Side-chain edits in a nanobody designed against a DUF3168 domain-containing protein

The surface covered by the nanobody was mostly β-strand, bordered by loops and the start of an N-terminal helix. It belonged to a DUF3168 domain-containing protein from Sphingosinicellaceae and mixed nonpolar side chains with charged ones. All structures were predicted, and every binding outcome was computed from them rather than measured.

Target sequence: MSASLAVQQALVAALGGVPGVTGVYDGPALDAAAPYLVIGPDLMGDAGHKSGAAHEHRVAVTAWDERPGVARLKQLLGAVEAAVAGLSGEWAGHRIISARLLRQSLGNPQDGWRPGLIELRIVTEAI

Starting nanobody sequence: QVQLVESGGGLVQPGGSLRLSCAASGRTSVFNENFYLAWFRQAPGQGLEAVATISGGGGNTYYADSVKGRFTISRDNSKNTLYLQMNSLRAEDTAVYYCAAVDFGVNHGPYWGQGTLVTVSS

The predicted pose of the binder on its target:
């Protein structure tokens, strides 16, 4: 099992408890009702760093909402940040070593839908 | 707005090859030096798995261990197209394959395609 699958599984589990969403989606969502969360993409990369025992992941978690105001979306981003802070455990043959929020932001609305983006840095180690 | 569309999936025997393409139905904004482009897959009953990533300039690539040496990611920014060459296909490569584009620095995206099915079966 790949490190990327482990990260997806861990995030699905961690975000499953976020209140007030219609769903948490492992990849692109089809016909989801607002508000919802999408996990991914996971941009695994090694930009020249030593790749000893660990993999580095830059992962997007996106909250989508269709309200004109931003209060619910900001609340969801805070809930996602809180859920990810405790990210740990062993998943699909990999251990979560660390998870850090790098930034969060709100995008511009498109066709009435506004994204809220959280960028995570997750480090995994093969077991 | 930017729409990504995958093509090239299908049924293939083990050991065979396929080439996937991902094109944007808009401007070149996601096929530039600021966007990471990536291929992902989702096998039946499983979560989303990163397959390969390529940097905006095309100089840096990353592959999942399960596909190294068999798959090659490439991009042609002048044609607004991302490719995945899949060789020596195995049954475990059966999945829906998605392309994605992400630029963390300017709060655009992420953008996803709708997926193309690859089935590796005798």

Residues were numbered sequentially along each chain, without an antibody scheme. Initially, binder Phe40, Ala100, Val102, Pro110 and Trp112 gathered around target Pro41, while binder Phe104 in CDR3 lay across the strands. Each step edited the working design, meaning the best nanobody so far.

Step 1 introduced Tyr62→Phe + Phe104→Trp + Asn107→Asp, and predicted affinity fell sharply. Binder Phe104 had rested against target Leu43, Arg58 and Glu119, and binder Asn107 had hydrogen-bonded to target Ser105 and Leu106. The variant could not be placed reliably, so the effects of added bulk, new charge and a missing hydroxyl remained unresolved.

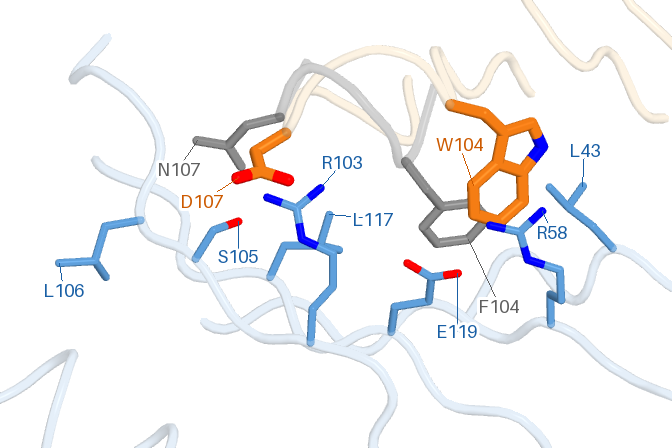
Phe104→Trp and Asn107→Asp are overlaid on the earlier pose, with old side chains gray, new ones orange and target residues, including Arg58 and Ser105, blue. Throughout, dashed lines are the polar contacts of just the one model drawn; some don't hold up in repeat predictions, and the text doesn't count them.

With Ala38→Ile + Phe104→Val + Val106→Tyr in step 2, predicted affinity fell. The tyrosine gained contacts with target Arg103, Leu117 and Glu119, and the isoleucine reached target Pro41. However, the smaller valine gave up the phenylalanine's broad packing, and framework contacts with target Ser4 and Gln8 disappeared. These losses may have outweighed the gains.

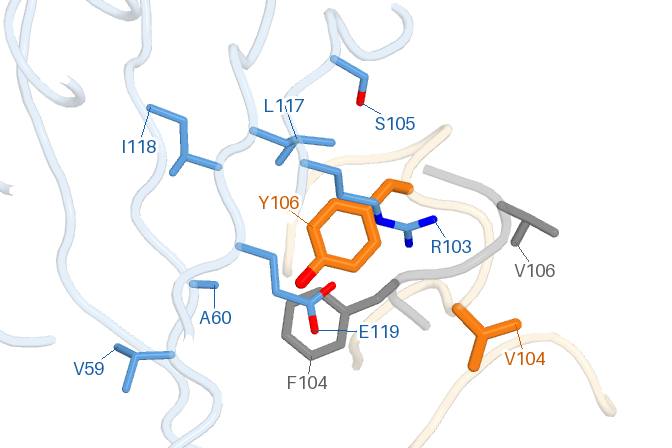
Phe104→Val and Val106→Tyr are shown with target Ala60, Arg103, Leu117 and Glu119.

Step 3, Phe104→Asp + His108→Asn, raised predicted affinity and became the working design. The aspartate replaced ring packing with a salt bridge to target Arg58 and kept the backbone hydrogen bond to target Arg103. The new asparagine only grazed the target, so charge pairing seemed the likelier cause, although neither edit was tested alone.

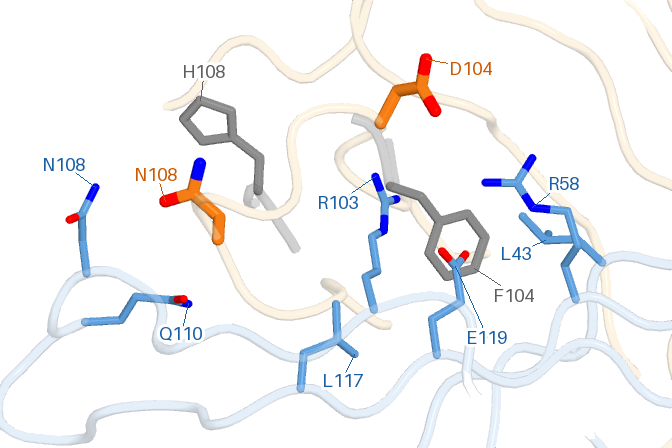
Phe104→Asp and His108→Asn appear beside target Arg58, Arg103, Asn108 and Gln110.

After Tyr36→Phe + Asp104→Asn in step 4, predicted affinity fell steeply. Either ring at binder position 36 contacted target Leu43, but the neutral asparagine lost the salt bridge to target Arg58. Since asparagine and aspartate are similar in size, this suggested that the charge mattered, though removing the tyrosine hydroxyl may have contributed.

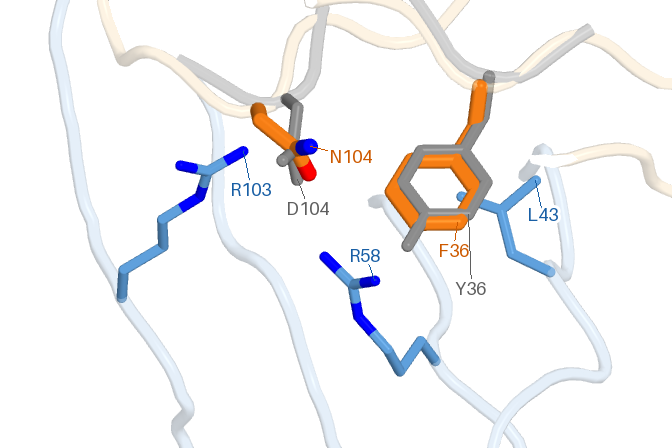
Tyr36→Phe and Asp104→Asn are drawn with target Leu43, Arg58 and Arg103.

Step 5 tried Asn107→Ser + Asn108→Phe, which left predicted affinity about level and was not retained. Serine preserved the hydrogen bond between the binder backbone and that of target Asn108, an interaction that uses no side-chain atoms. The phenylalanine, like the asparagine it replaced, only brushed target Asn108 and Gln110.

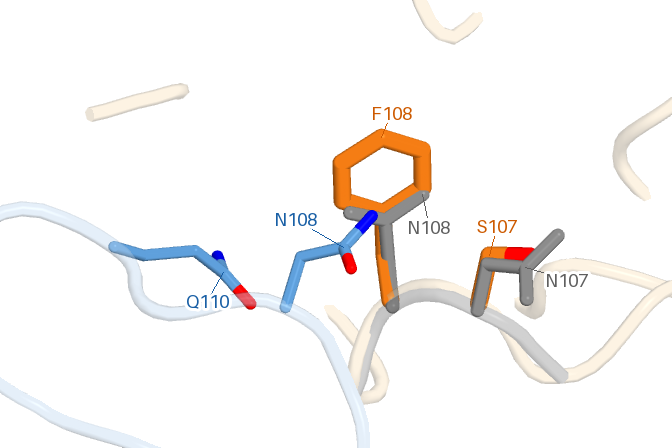
Binder edits Asn107→Ser and Asn108→Phe are shown near target Asn108 and Gln110.

Step 6 made the single edit Val106→Pro, and predicted affinity rose, so the proline was kept. Valine had contacted target Arg103 and Leu117, whereas proline packed against the arginine alone. The contacts therefore did not explain the gain, though proline's restricted backbone may have favored a suitable CDR3 shape.

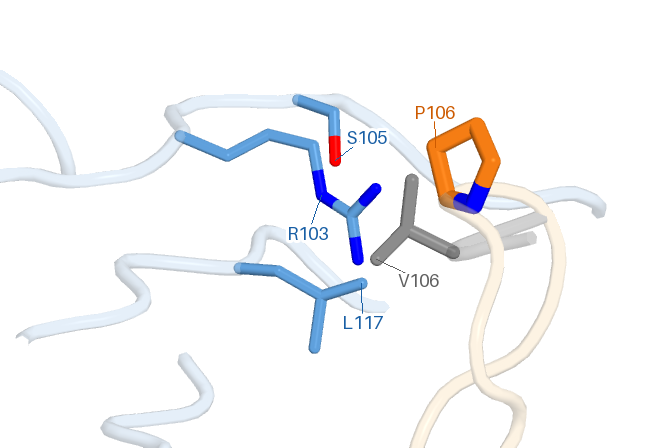
Val106→Pro appears with target Arg103, Ser105 and Leu117.

Ala38→Arg + Gly109→Val, in step 7, brought a large fall in predicted affinity. Binder Ala38 had lain just within reach of target Leu43, and the backbone of binder Gly109 had hydrogen-bonded to target Gln110. No dependable pose emerged. Either larger side chain might have been hard to accommodate, and valine also allows fewer backbone conformations than glycine.

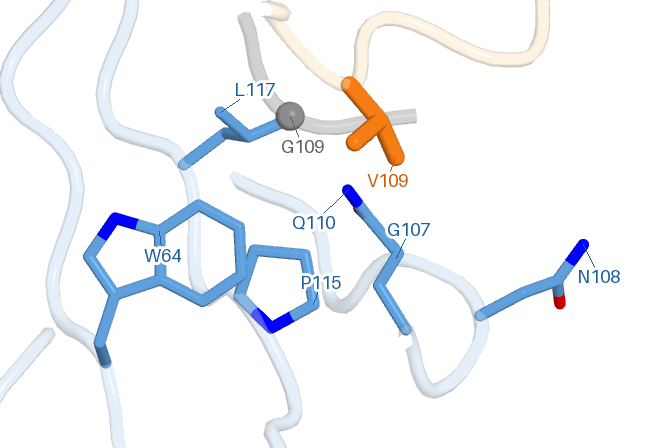
Gly109→Val is laid onto the earlier pose near target Trp64, Gln110 and Pro115.

In step 8, Asn108→Tyr + Tyr111→Leu made little difference to predicted affinity, and the working design stood. The new tyrosine settled against target Asn108 and Gln110, while binder position 111 stayed at the margin. A hydrogen bond from binder Gln42 to the backbone of target Asp26 was lost, possibly offsetting the added packing.

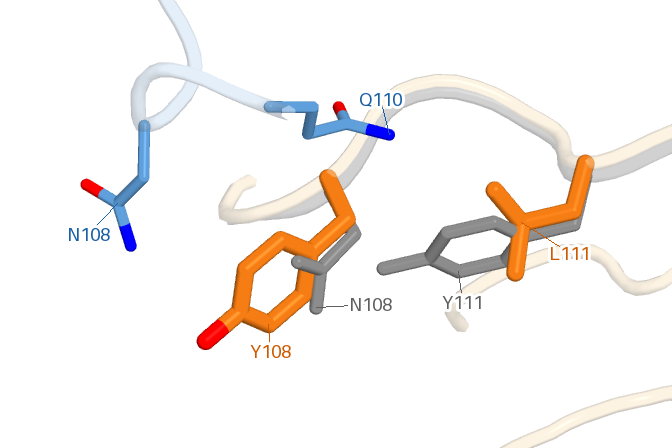
Binder edits Asn108→Tyr and Tyr111→Leu are drawn beside target Asn108 and Gln110.

Step 9 paired Asn107→His + Asn108→Leu, and predicted affinity declined. The histidine lost the backbone pairing with target Asn108, the leucine found no lasting contact, and binder Gly109 no longer bonded to target Gln110. This stretch of CDR3 appeared to have loosened from the target loop.

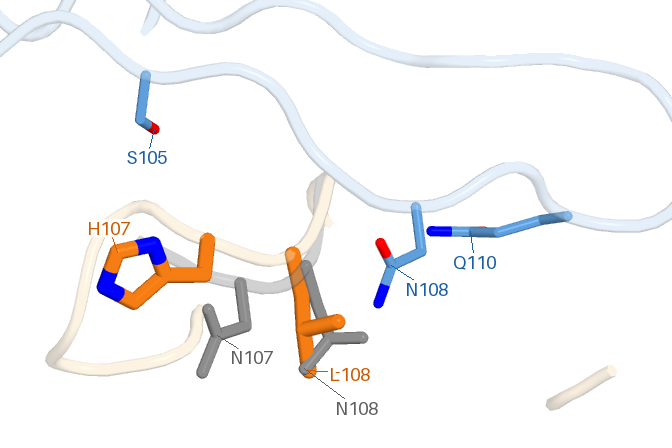
Binder edits Asn107→His and Asn108→Leu appear with target Ser105, Asn108 and Gln110.

Val30→Leu + Pro106→Phe + Pro110→His lowered predicted affinity in step 10. Phenylalanine extended the packing at target Arg103 to Ser105, Leu117, Glu119 and their neighbors. Histidine kept contact with target Pro41 and added Ala60, while binder position 30 stayed off the interface. Framework contacts with target Asp26, Gly27 and Asp111 were lost, so the local gains may have come at a cost elsewhere.

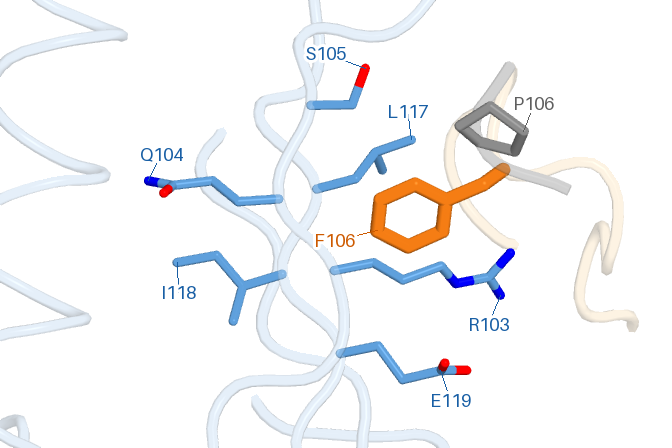
Pro106→Phe is shown with target Arg103, Ser105, Leu117 and Glu119.

Step 11 combined Tyr36→Thr + Gly105→Glu + Pro106→Trp; predicted affinity rose, and all three edits entered the working design. Where proline had packed only against target Arg103, tryptophan also covered Ala60, Leu117, Ile118 and Glu119. Its broad indole plausibly suited these nonpolar groups and the aliphatic stems of the charged residues, although its contribution was not isolated. Threonine maintained contact with target Leu43, and glutamate only skimmed target Arg103, without glycine's backbone hydrogen bond.

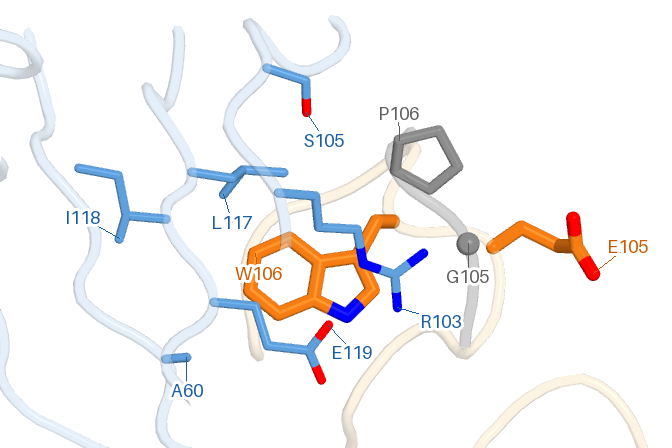
Pro106→Trp and Gly105→Glu are drawn with target Ala60, Arg103, Leu117, Ile118 and Glu119.

With Tyr62→Phe + Pro110→Tyr in step 12, predicted affinity dropped. Phenylalanine still lay against target Met44 and Gly45, and the new tyrosine reached beyond target Pro41 to Ala60 and Leu117 while hydrogen-bonding to target Thr62. Yet binder Asn107 lost its backbone bonds to target Asn108, suggesting that replacing proline had shifted the adjoining loop.

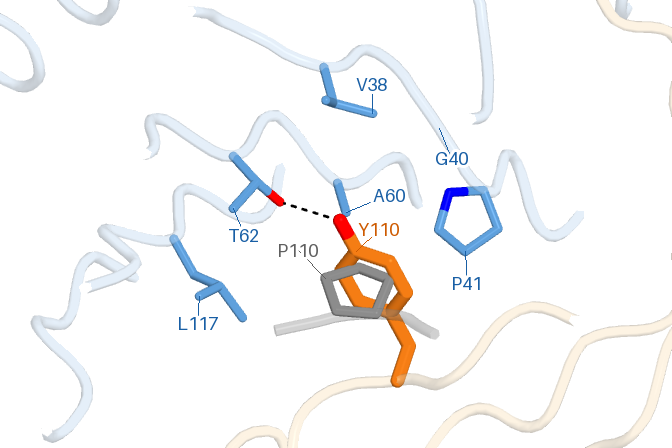
Pro110→Tyr appears among target Pro41, Ala60, Thr62 and Leu117.

Step 13, Trp106→Lys + Tyr111→Thr, sent predicted affinity far lower. Binder Tyr111 had made only glancing contact with target Gln110, so losing the tryptophan seemed the likelier cause. Lysine would cover less surface and bring positive charge near target Arg103, but the variant's placement was too uncertain to confirm this.

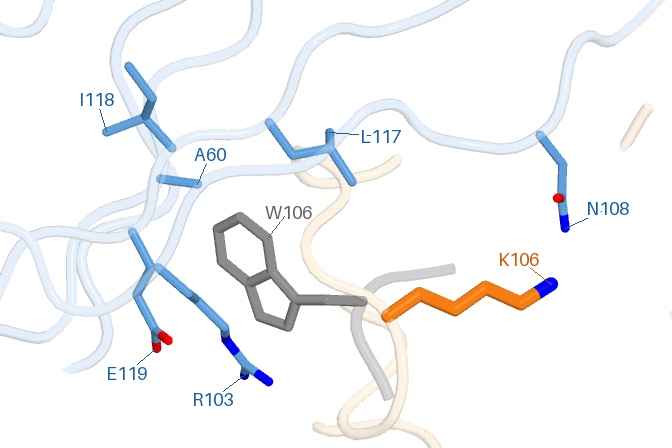
Trp106→Lys is superimposed on the earlier pose beside target Arg103, Leu117 and Glu119.

Step 14 tested Tyr62→Met + Val102→Leu, and predicted affinity fell. Methionine kept the tyrosine's contact with target Gly45 but lost Met44, while leucine kept the valine's contact with target Leu43 but lost Pro41. Both replacements were hydrophobic, which suggested that shape also mattered at one or both positions.

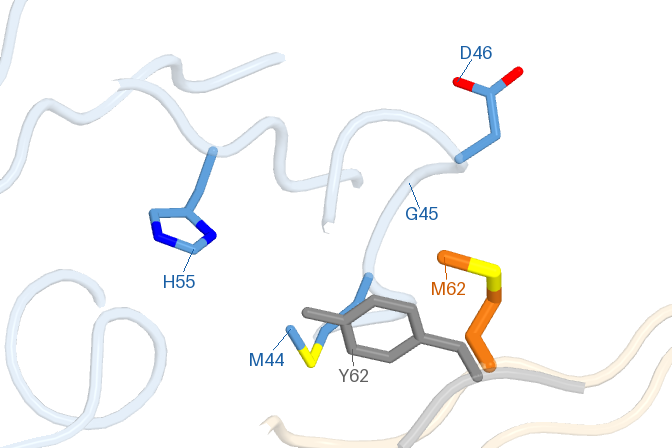
Tyr62→Met is shown with target Met44, Gly45, Asp46 and His55.

Tyr62→Lys + Asp104→Gly followed in step 15 and reduced predicted affinity. Lysine retained packing against target Met44 and Gly45 and added a salt bridge to target Asp46. Binder Asp104 by then only grazed target Arg103, as did glycine, so the contacts offered no clear explanation. Lost negative charge or greater loop flexibility may have played a part.

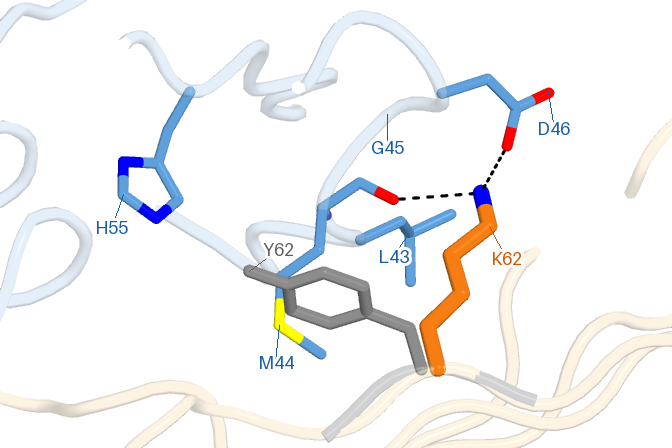
Tyr62→Lys is drawn beside target Met44, Gly45 and Asp46.

Under Arg27→His + Asn107→Leu in step 16, predicted affinity held roughly steady, and neither edit was adopted. Binder position 27 had no persistent target contact in either form. Leucine preserved the backbone hydrogen bonds to target Asn108, again suggesting that binder position 107 contributed mainly through its main chain.

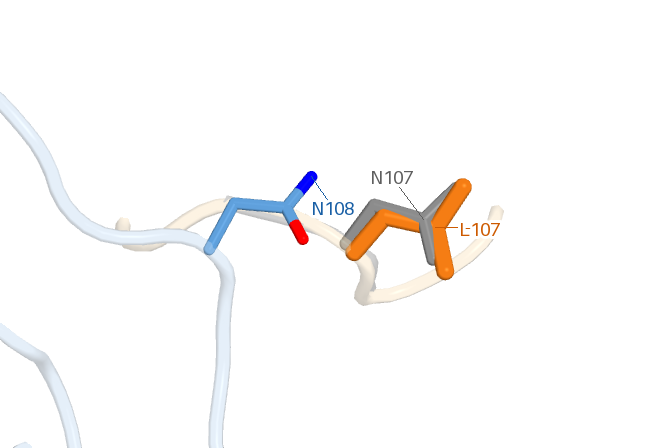
Asn107→Leu appears next to target Asn108.

Step 17 applied Asn107→Ser + Pro110→His, and predicted affinity fell markedly. Serine lacked the backbone bonds to target Asn108, and histidine kept contact with target Pro41 but lost Thr62. Because the same serine had been tolerated in step 5, the proline replacement was the stronger suspect, although the surrounding loop had since changed.

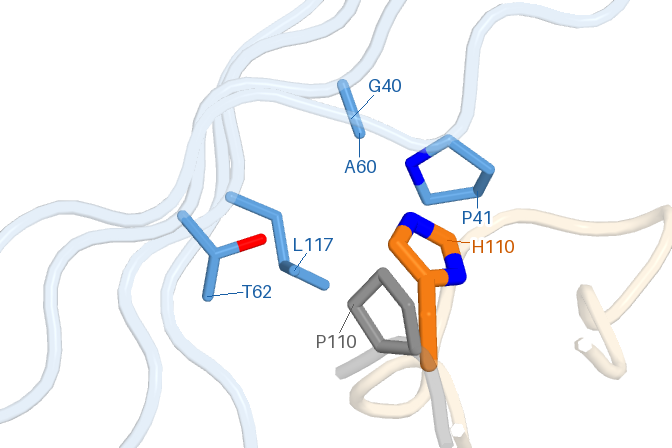
Pro110→His is shown with target Pro41, Ala60 and Thr62.

In step 18, Asn107→Gly + Asn108→Gln + Gly109→Phe produced a steep fall in predicted affinity. Phenylalanine packed against target Trp64 and Pro115, which glycine had scarcely reached, and glutamine remained peripheral. However, binder position 107 disengaged from the target, binder Trp106 lost target Ile118, and binder Pro110 lost target Thr62, consistent with a disturbed loop.

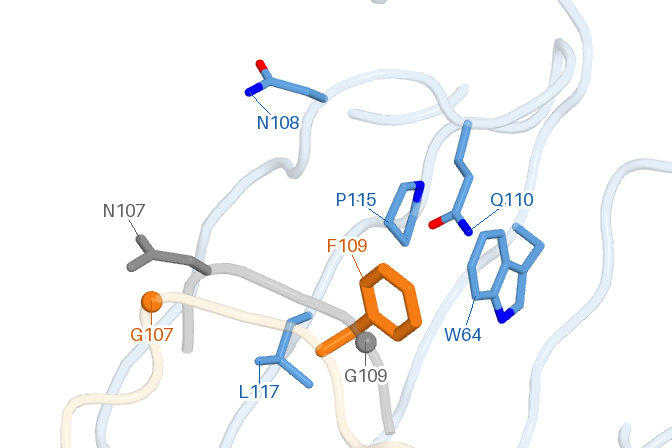
Gly109→Phe and Asn107→Gly are drawn with target Trp64, Asn108 and Pro115.

The best design overall was that of step 11, with predicted affinity far above the start. Its net edits were Tyr36→Thr + Phe104→Asp + Gly105→Glu + Val106→Trp + His108→Asn, and its interface was modelled with confidence.

Final nanobody sequence: QVQLVESGGGLVQPGGSLRLSCAASGRTSVFNENFTLAWFRQAPGQGLEAVATISGGGGNTYYADSVKGRFTISRDNSKNTLYLQMNSLRAEDTAVYYCAAVDDEWNNGPYWGQGTLVTVSS

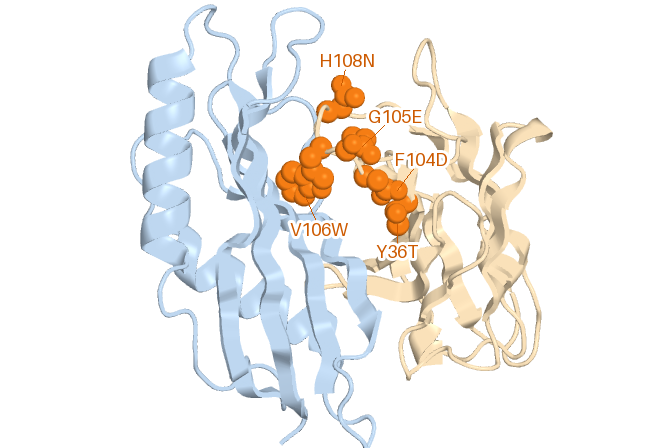
The whole final complex is shown with the target pale blue, the binder pale orange and side chains that differ from the start as orange spheres.

Taken together, the predictions favored a nonpolar cluster of binder Phe40, Ala100, Val102, Pro110 and Trp112 around target Pro41, with binder Thr36 against target Leu43. Binder Leu48, Glu49 and Ala50 held the target's N-terminal region, though they were never varied. Tyrosine remained the preferred residue at binder position 62, over target Met44 and Gly45; every replacement accompanied a fall in predicted affinity, always alongside other edits.

In the binder's CDR3, the predictions favored tryptophan at 106 across target Arg103, Leu117 and Glu119, although an aromatic ring there did not guarantee a gain. They also favored aspartate at 104, even though its salt bridge to target Arg58 did not persist in the final model. Position 107 accepted asparagine, serine or leucine provided its backbone stayed paired with target Asn108. The computed results argued against combinations that broke this pairing, put lysine at 106, or replaced binder Gly109 or Pro110 with larger residues, even when the new side chains added contacts.